# Side-chain changes in a minibinder against a putative zinc ribbon domain-containing protein

The target is a putative zinc ribbon domain-containing protein.

Target sequence: MEKIYCQSCGMPMSDRDATYGKNANGTDNKDYCSYCYNHGKFTWDMTMDEMIEHCAPHMASAAGMTRDEARQIMKGFFPTLKRWKVTD

Starting binder sequence: GIEDLREVLRELKEVQAEAREALRKFREGRITEEELQRLVRKAVRLRRKMHDFLENGPFEEEDLEEVERIFAEFHGVFVGVEMFLDIQIEKLRQ

This is the structural model for those sequences.
Amino acid sequence: MEKIYCQSCGMPMSDRDATYGKNANGTDNKDYCSYCYNHGKFTWDMTMDEMIEHCAPHMASAAGMTRDEARQIMKGFFPTLKRWKVTD
Amino acid sequence: GIEDLREVLRELKEVQAEAREALRKFREGRITEEELQRLVRKAVRLRRKMHDFLENGPFEEEDLEEVERIFAEFHGVFVGVEMFLDIQIEKLRQ
Repeated sequence: MEKIYCQSCGMPMSDRDATYGKNANGTDNKDYCSYCYNHGKFTWDMTMDEMIEHCAPHMASAAGMTRDEARQIMKGFFPTLKRWKVTD
Repeated sequence: GIEDLREVLRELKEVQAEAREALRKFREGRITEEELQRLVRKAVRLRRKMHDFLENGPFEEEDLEEVERIFAEFHGVFVGVEMFLDIQIEKLRQ
């Protein structure tokens, strides 16, 4: 079974502890986690690169890799997420 | 209160350090999926604690900026650690 990922920050949303974001009307938004999306709005008004810089140092520390290596992993992943998809 | 948020963040940073040590063991072929799942469960428990503390407050108005900083840092640490752990678990299953 494939995991669901927050379409803003890439956080895995496990089936037991998934905390979905909330639309303006209070219903769940299953695309985003509650940390990124609440009251129909994104919590942080960030670019994709800013979000990657927010998360990548912590992945690097956890994995014992360089920050640049973590950035490259996230730069490969984040553009597939709905919030960050490039439009021409 | 705010001391509870500070403590939960500190505990998550300990999980981050444990994940780093687990990676070293993984590269040596000395780690099991169960050990990685234990770290995942610990991180998830800490996320639940953070959510509960944020929801239940109370927080003084003078602390609200620090509350936001702790919340943002916890989020970044959690995402980095969980993404890494999930990747390693999938590698073990292959």

All structures described here, and all gains, losses and ties in binding, are computed rather than measured.

## Along the target's His58 to Ala63 helix

The first variant changes binder Arg27 to Lys in helix 1, where the arginine only grazes target Ala63. The model predicts essentially unaltered binding. Lys27 makes no lasting contact with the target, although binder Arg47 now rests against target Met11. Exchanging one positive side chain for another probably matters little at this fringe. The starting design remains the template, the best design so far and the one on which the next mutation is made.

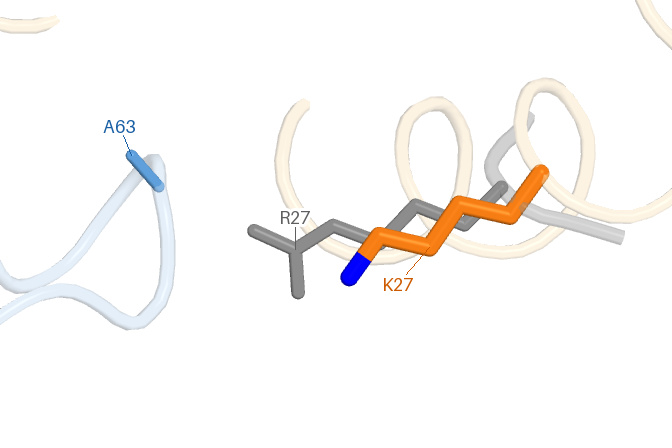
Binder Arg27 to Lys beside target Ala63, with the old side chain in gray, the new one in orange and the target in blue. Each close-up shows one of several predicted models, with close polar atoms joined by dashes; a bond that most other predictions lack is treated as absent in the text.

Binder Val77, in helix 3, lies against target His58. If Val77 is changed to Leu, binding is likely to be comparable. Leucine meets the same histidine, which suggests that either aliphatic side chain can cover it. The template keeps Val77.

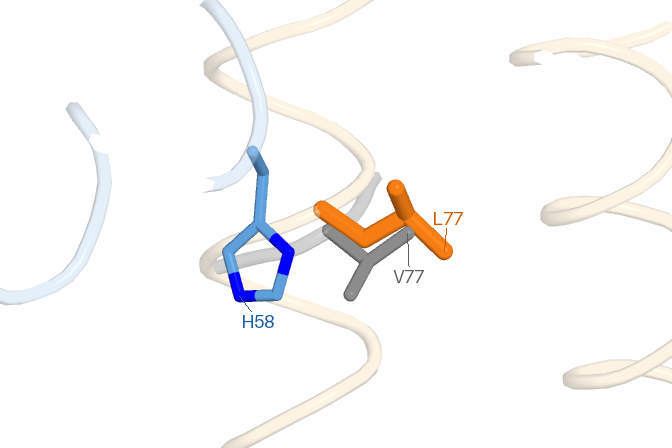
Binder Val77 to Leu, with target His58.

Binder Gly80, a turn further along, has only glancing contact with target Cys55, His58 and Met59. After Gly80 to Tyr, the predicted affinity is far lower. The variant cannot be placed on the target reliably, so its contacts are unknown. A plausible reading is that glycine lets the two helices approach closely, leaving no room for an aromatic ring. Gly80 stays.

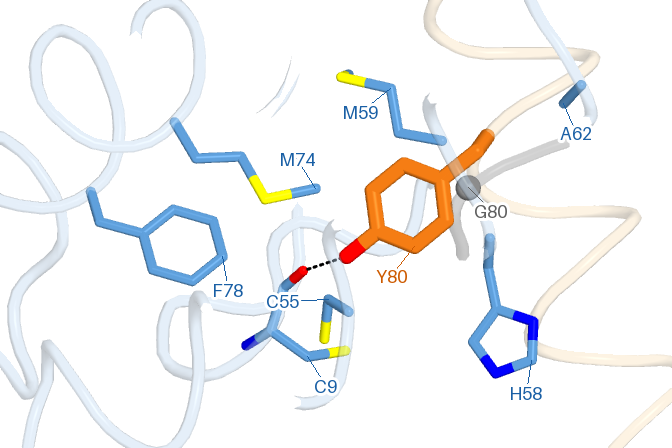
Binder Gly80 to Tyr among target residues including Cys55, His58 and Met59.

## The contact face of binder helix 3

The next variant changes binder Phe71 to Arg, replacing a ring that sits against target Tyr35 and Trp44. Modelling indicates improved binding. Arg71 keeps both aromatic partners, while binder Arg47 gains contact with target Met11 and binder His51 forms a hydrogen bond to target Ser34. Arginine's flat, charged end can lie against aromatic rings while tolerating water, which may suit this site, though the changes nearby could also contribute. Arg71 enters the template.

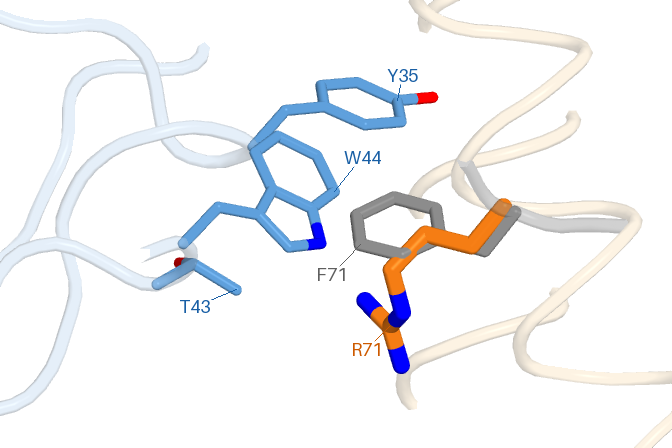
Binder Phe71 to Arg, with target Tyr35, Thr43 and Trp44.

Binder Phe84 touches target Ala62 and Ala63. With Phe84 to Val, binding is expected to be better. Valine retains both alanines and also reaches target Met59. The smaller aliphatic side chain probably settles against this helix more easily than a rigid ring does. Val84 is carried forward.

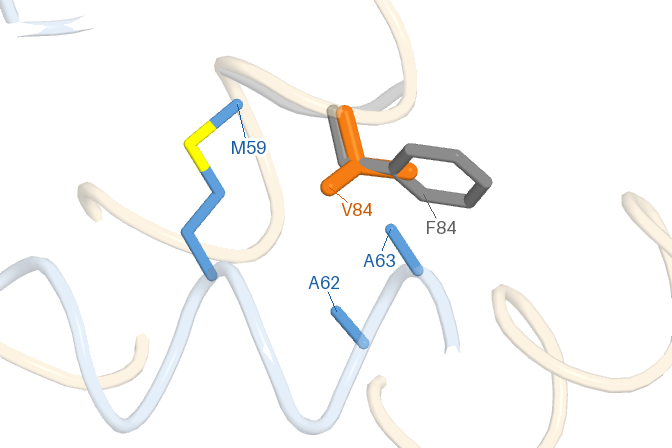
Binder Phe84 to Val, facing target Met59, Ala62 and Ala63.

Binder Glu82 rests on Pro12 in a target strand. After Glu82 to Leu, the computed affinity is lower. Leucine still touches the proline. Elsewhere, a backbone hydrogen bond between binder Arg47 and target Tyr35 disappears and one between binder Gly76 and target His54 appears, so the contacts give no clear explanation. A negative charge may be useful near target Lys3. The template retains Glu82.

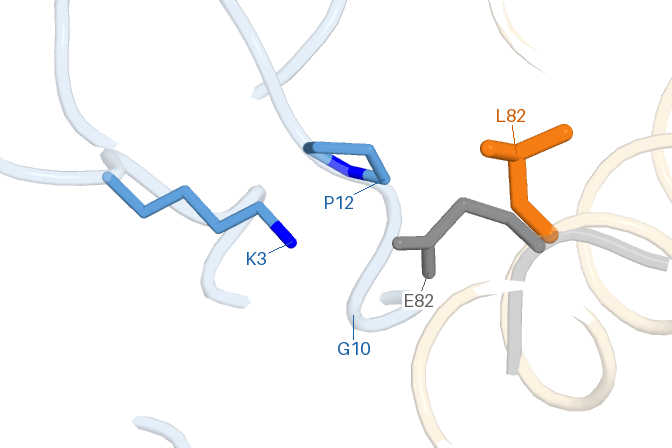
Binder Glu82 to Leu, with target Lys3, Gly10 and Pro12.

## Binder helix 1 and the target backbone

Binder Gln16 hydrogen-bonds to the backbone of target His58 and touches target Ala62. For Gln16 to Arg, the model reports about the same binding. Arginine also bonds to His58 and lies against target Ser61 as well as Ala62. Both long polar side chains seem able to do the same job, and Gln16 stays.

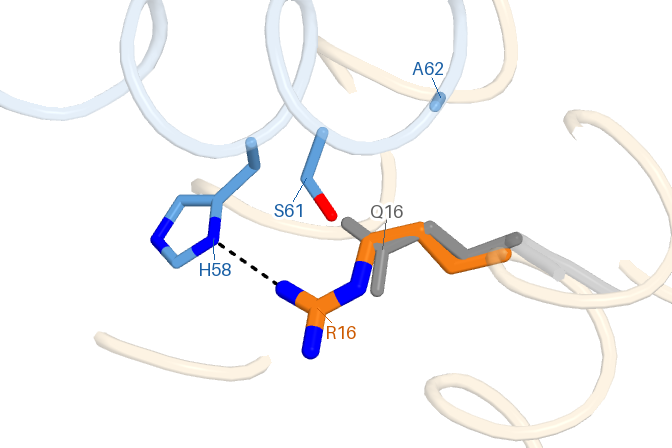
Binder Gln16 to Arg, with target His58, Ser61 and Ala62.

Binder Arg20 is joined to target Ala62 by a hydrogen bond between their backbones. If Arg20 is changed to His, binding is likely to be similar. Histidine preserves that bond and touches target Gly64, while binder Met83 loses contact with target Met59. A main-chain bond needs no particular side chain, which may explain the tolerance. The template is unchanged.

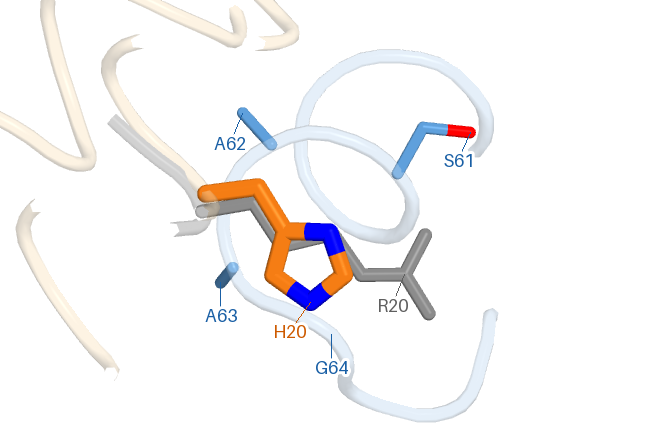
Binder Arg20 to His, alongside target Ser61 through Gly64.

## The target's nonpolar surface around Ile73 and Met11

Binder Ile87, late in helix 3, leans on target Ile73. After Ile87 to Val, the predicted affinity drops sharply. Valine has no stable contact with the target, and the backbone bond between binder Arg47 and target Tyr35 is also lost. Valine is only one carbon smaller, but that carbon may supply the reach needed for hydrophobic contact. Ile87 is kept.

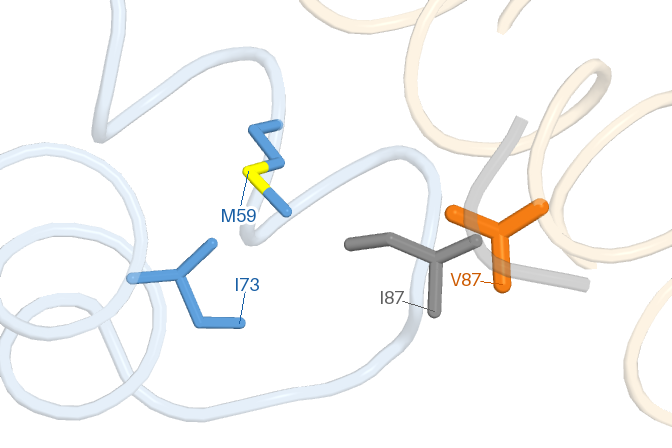
Binder Ile87 to Val, with target Met59 and Ile73.

Binder Val79 nestles among target Cys9, Met11 and Cys55. The calculation for Val79 to Ile gives severely impaired binding. Isoleucine keeps the cysteines but loses Met11. Binder His75 also gives up its contact with target Cys36 and its hydrogen bond to target His54, and binder Val84 parts from target Met59. The site appears so snug that an extra carbon disturbs the neighboring packing. Val79 remains.

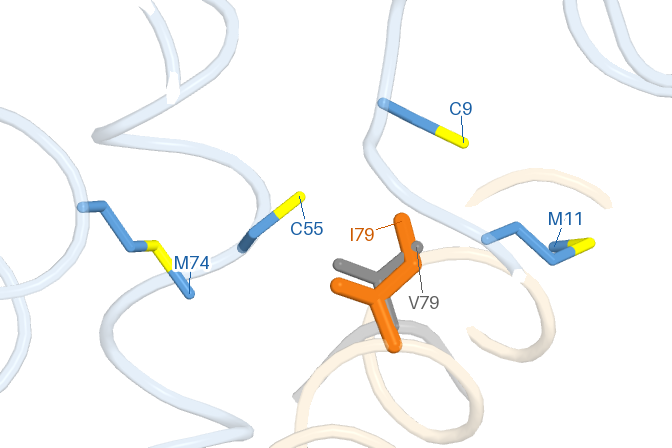
Binder Val79 to Ile among target Cys9, Met11, Cys55 and Met74.

Another variant changes binder Val79 to Trp, at the same site between target Cys9, Met11 and Cys55. Binding is likely to be much poorer. Tryptophan hydrogen-bonds to the backbone of target Cys9 and touches Cys9, Met11, Met59 and Met74, but the binder shifts on the target. Binder Gln16 and Arg20 lose their bonds to the backbone of target His58 and Ala62, respectively. As with isoleucine, added bulk seems to cost more across the interface than it earns locally. The template keeps valine.

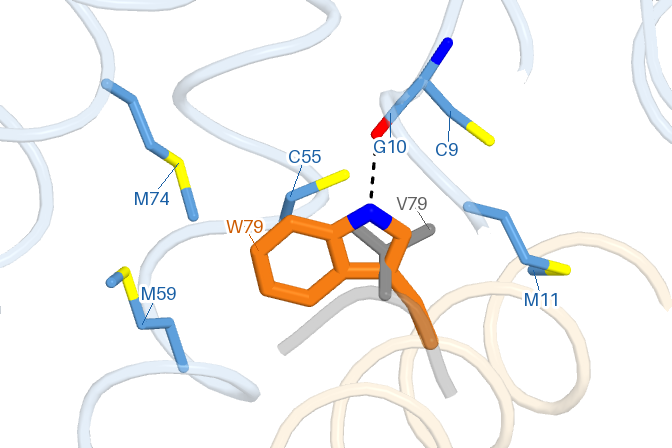
Binder Val79 to Trp, with target residues including Cys9, Met11, Met59 and Met74.

## Around target Tyr35, Trp44 and His54

Binder Ala72, in helix 3, touches target Trp44 and uses its backbone to hydrogen-bond to target His54. After Ala72 to Lys, the modelled affinity is higher. Lysine preserves both interactions and also lies against His54. Its long hydrocarbon stem probably covers surface that alanine cannot reach, apparently outweighing the loss of hydrogen bonds from binder Arg47 and His51 to target Tyr35 and Ser34. Lys72 joins the template.

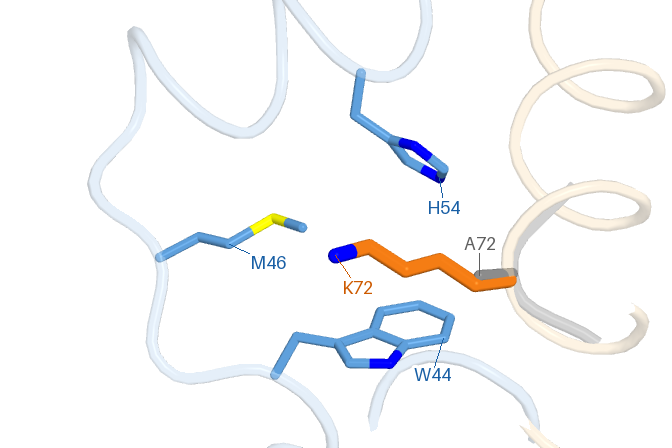
Binder Ala72 to Lys, with target Trp44, Met46 and His54.

Binder Met50, in helix 2, just brushes target Tyr35. For Met50 to Trp, the model predicts greatly weakened binding. Tryptophan presses against Tyr35 and hydrogen-bonds to it, but binder Arg71 loses that tyrosine. Binder Arg47 also loses its contact with target Met11 and its bond to the backbone of target Pro12. The large ring may displace neighbors that already serve this patch well. Met50 is retained.

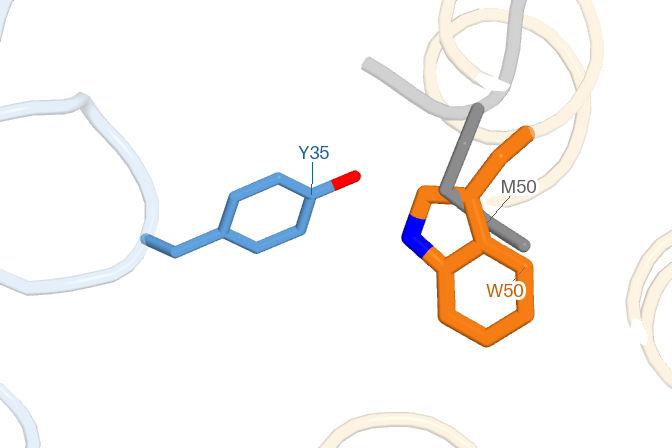
Binder Met50 to Trp, beside target Tyr35.

## The target helix from His54 to its end

Binder Leu23, in helix 1, sits against target Ala63. If Leu23 is changed to Ser, binding is expected to be stronger. Serine still touches Ala63 and adds a hydrogen bond to the backbone of target Ala62. Binder Arg20 and Arg27 now bond to the backbone of target Ser61 and Ala63, respectively. The end of a helix exposes carbonyl groups that lack their usual partners, and a small polar residue may both bond there and give its neighbors access. Ser23 becomes part of the template.

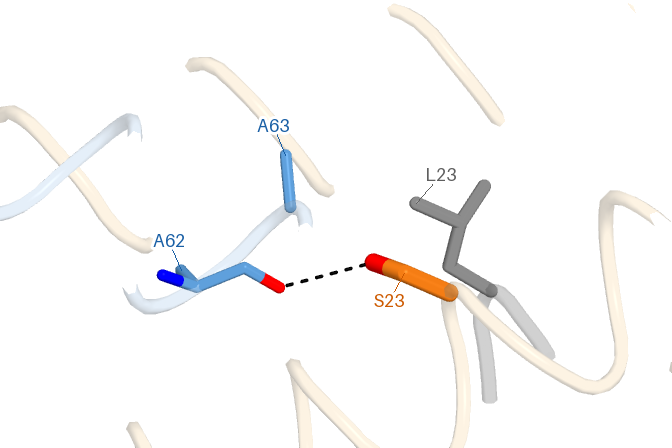
Binder Leu23 to Ser, with target Ala62 and Ala63.

Binder Lys72 lies against target Trp44 and His54, with a backbone bond to the latter. After Lys72 to Tyr, the computed affinity is about the same. Tyrosine holds these contacts and adds another hydrogen bond to His54. Other contacts are traded: binder Met50 gains target Tyr35, for example, while binder Arg71 loses it. Taken with alanine and lysine, this suggests that reaching His54 matters more than carrying a charge. Lys72 stays.

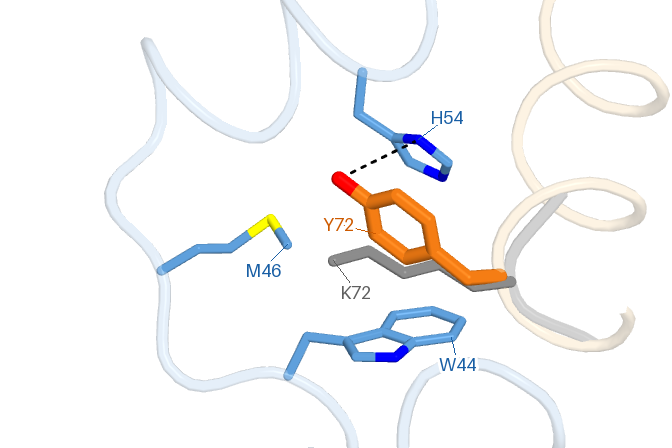
Binder Lys72 to Tyr, with target Trp44, Met46 and His54.

Binder Gln16 to Arg is now made on the template carrying Ser23 and Lys72, where glutamine still bonds to the backbone of target His58 and touches target Ala62. The model again indicates little change in binding. Arginine bonds to His58 and lies along target His58, Ser61 and Ala62. The wider contact may be offset by the cost of ordering a longer, flexible side chain. Gln16 is kept.

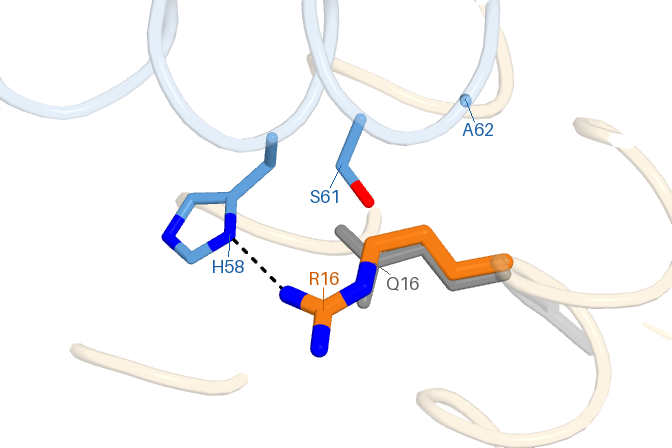
Binder Gln16 to Arg, next to target His58, Ser61 and Ala62.

Binder Val84 contacts target Met59, Ala62 and Ala63. With Val84 to Met, binding is likely to be comparable. Methionine keeps Met59 and Ala63, although neither it nor binder Arg20 now packs against Ala62. Valine and methionine both reach Met59, which phenylalanine does not, so a nonaromatic side chain that meets this residue may be what counts. Val84 stays in the template.

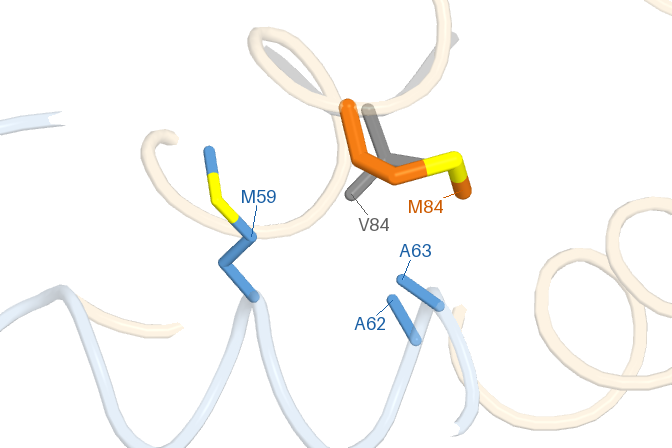
Binder Val84 to Met, facing target Met59, Ala62 and Ala63.

## The interface as a whole

The best design combines Leu23 to Ser, Phe71 to Arg, Ala72 to Lys and Phe84 to Val. It is predicted to bind far better than the starting design, and its interface is modelled with confidence.

Final binder sequence: GIEDLREVLRELKEVQAEAREASRKFREGRITEEELQRLVRKAVRLRRKMHDFLENGPFEEEDLEEVERIRKEFHGVFVGVEMVLDIQIEKLRQ

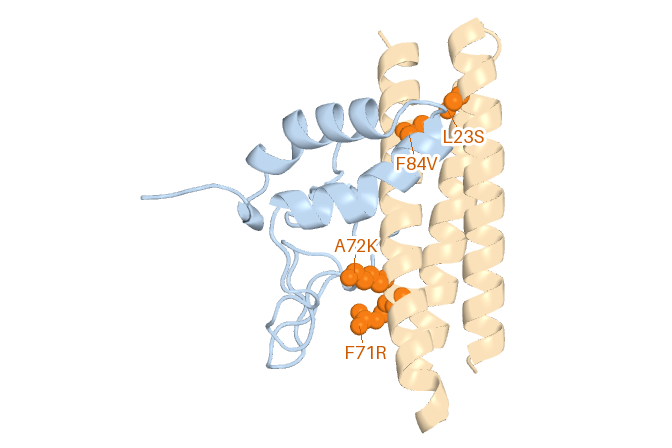
The final complex, with the target in pale blue, the binder in pale orange and the side chains that differ from the start as orange spheres.

The predictions favor a closely fitted, largely nonpolar core on binder helix 3. Binder Val79 fits among target Cys9, Met11 and Cys55, and is strongly preferred to isoleucine or tryptophan. In the binder, Gly80 is likewise preferred to tyrosine and Ile87 to valine, although Ile87 is not among the steady contacts of the final model. Binder position 84 suits valine or methionine against target Met59. Binder Phe74, His75, Phe78 and Met83 complete the core, but no variant tests them.

Around that core, the predictions favor polar side chains that also pack: in the binder, arginine at 71 against target Tyr35, lysine or tyrosine at 72 against target Trp44 and His54, and glutamate at 82 against target Pro12. Binder Arg48 and Asp86 form salt bridges with target Asp17 and Lys3, respectively. On binder helix 1, serine is favored at 23, where it joins positions 16, 20 and 27 in hydrogen bonding to the target backbone.

The changes to avoid, according to the predictions, are added bulk at binder positions 50, 79 and 80, a shorter side chain at 87, and leucine in place of the charge at 82. They favor side chains that add contact while leaving the fit of the core intact.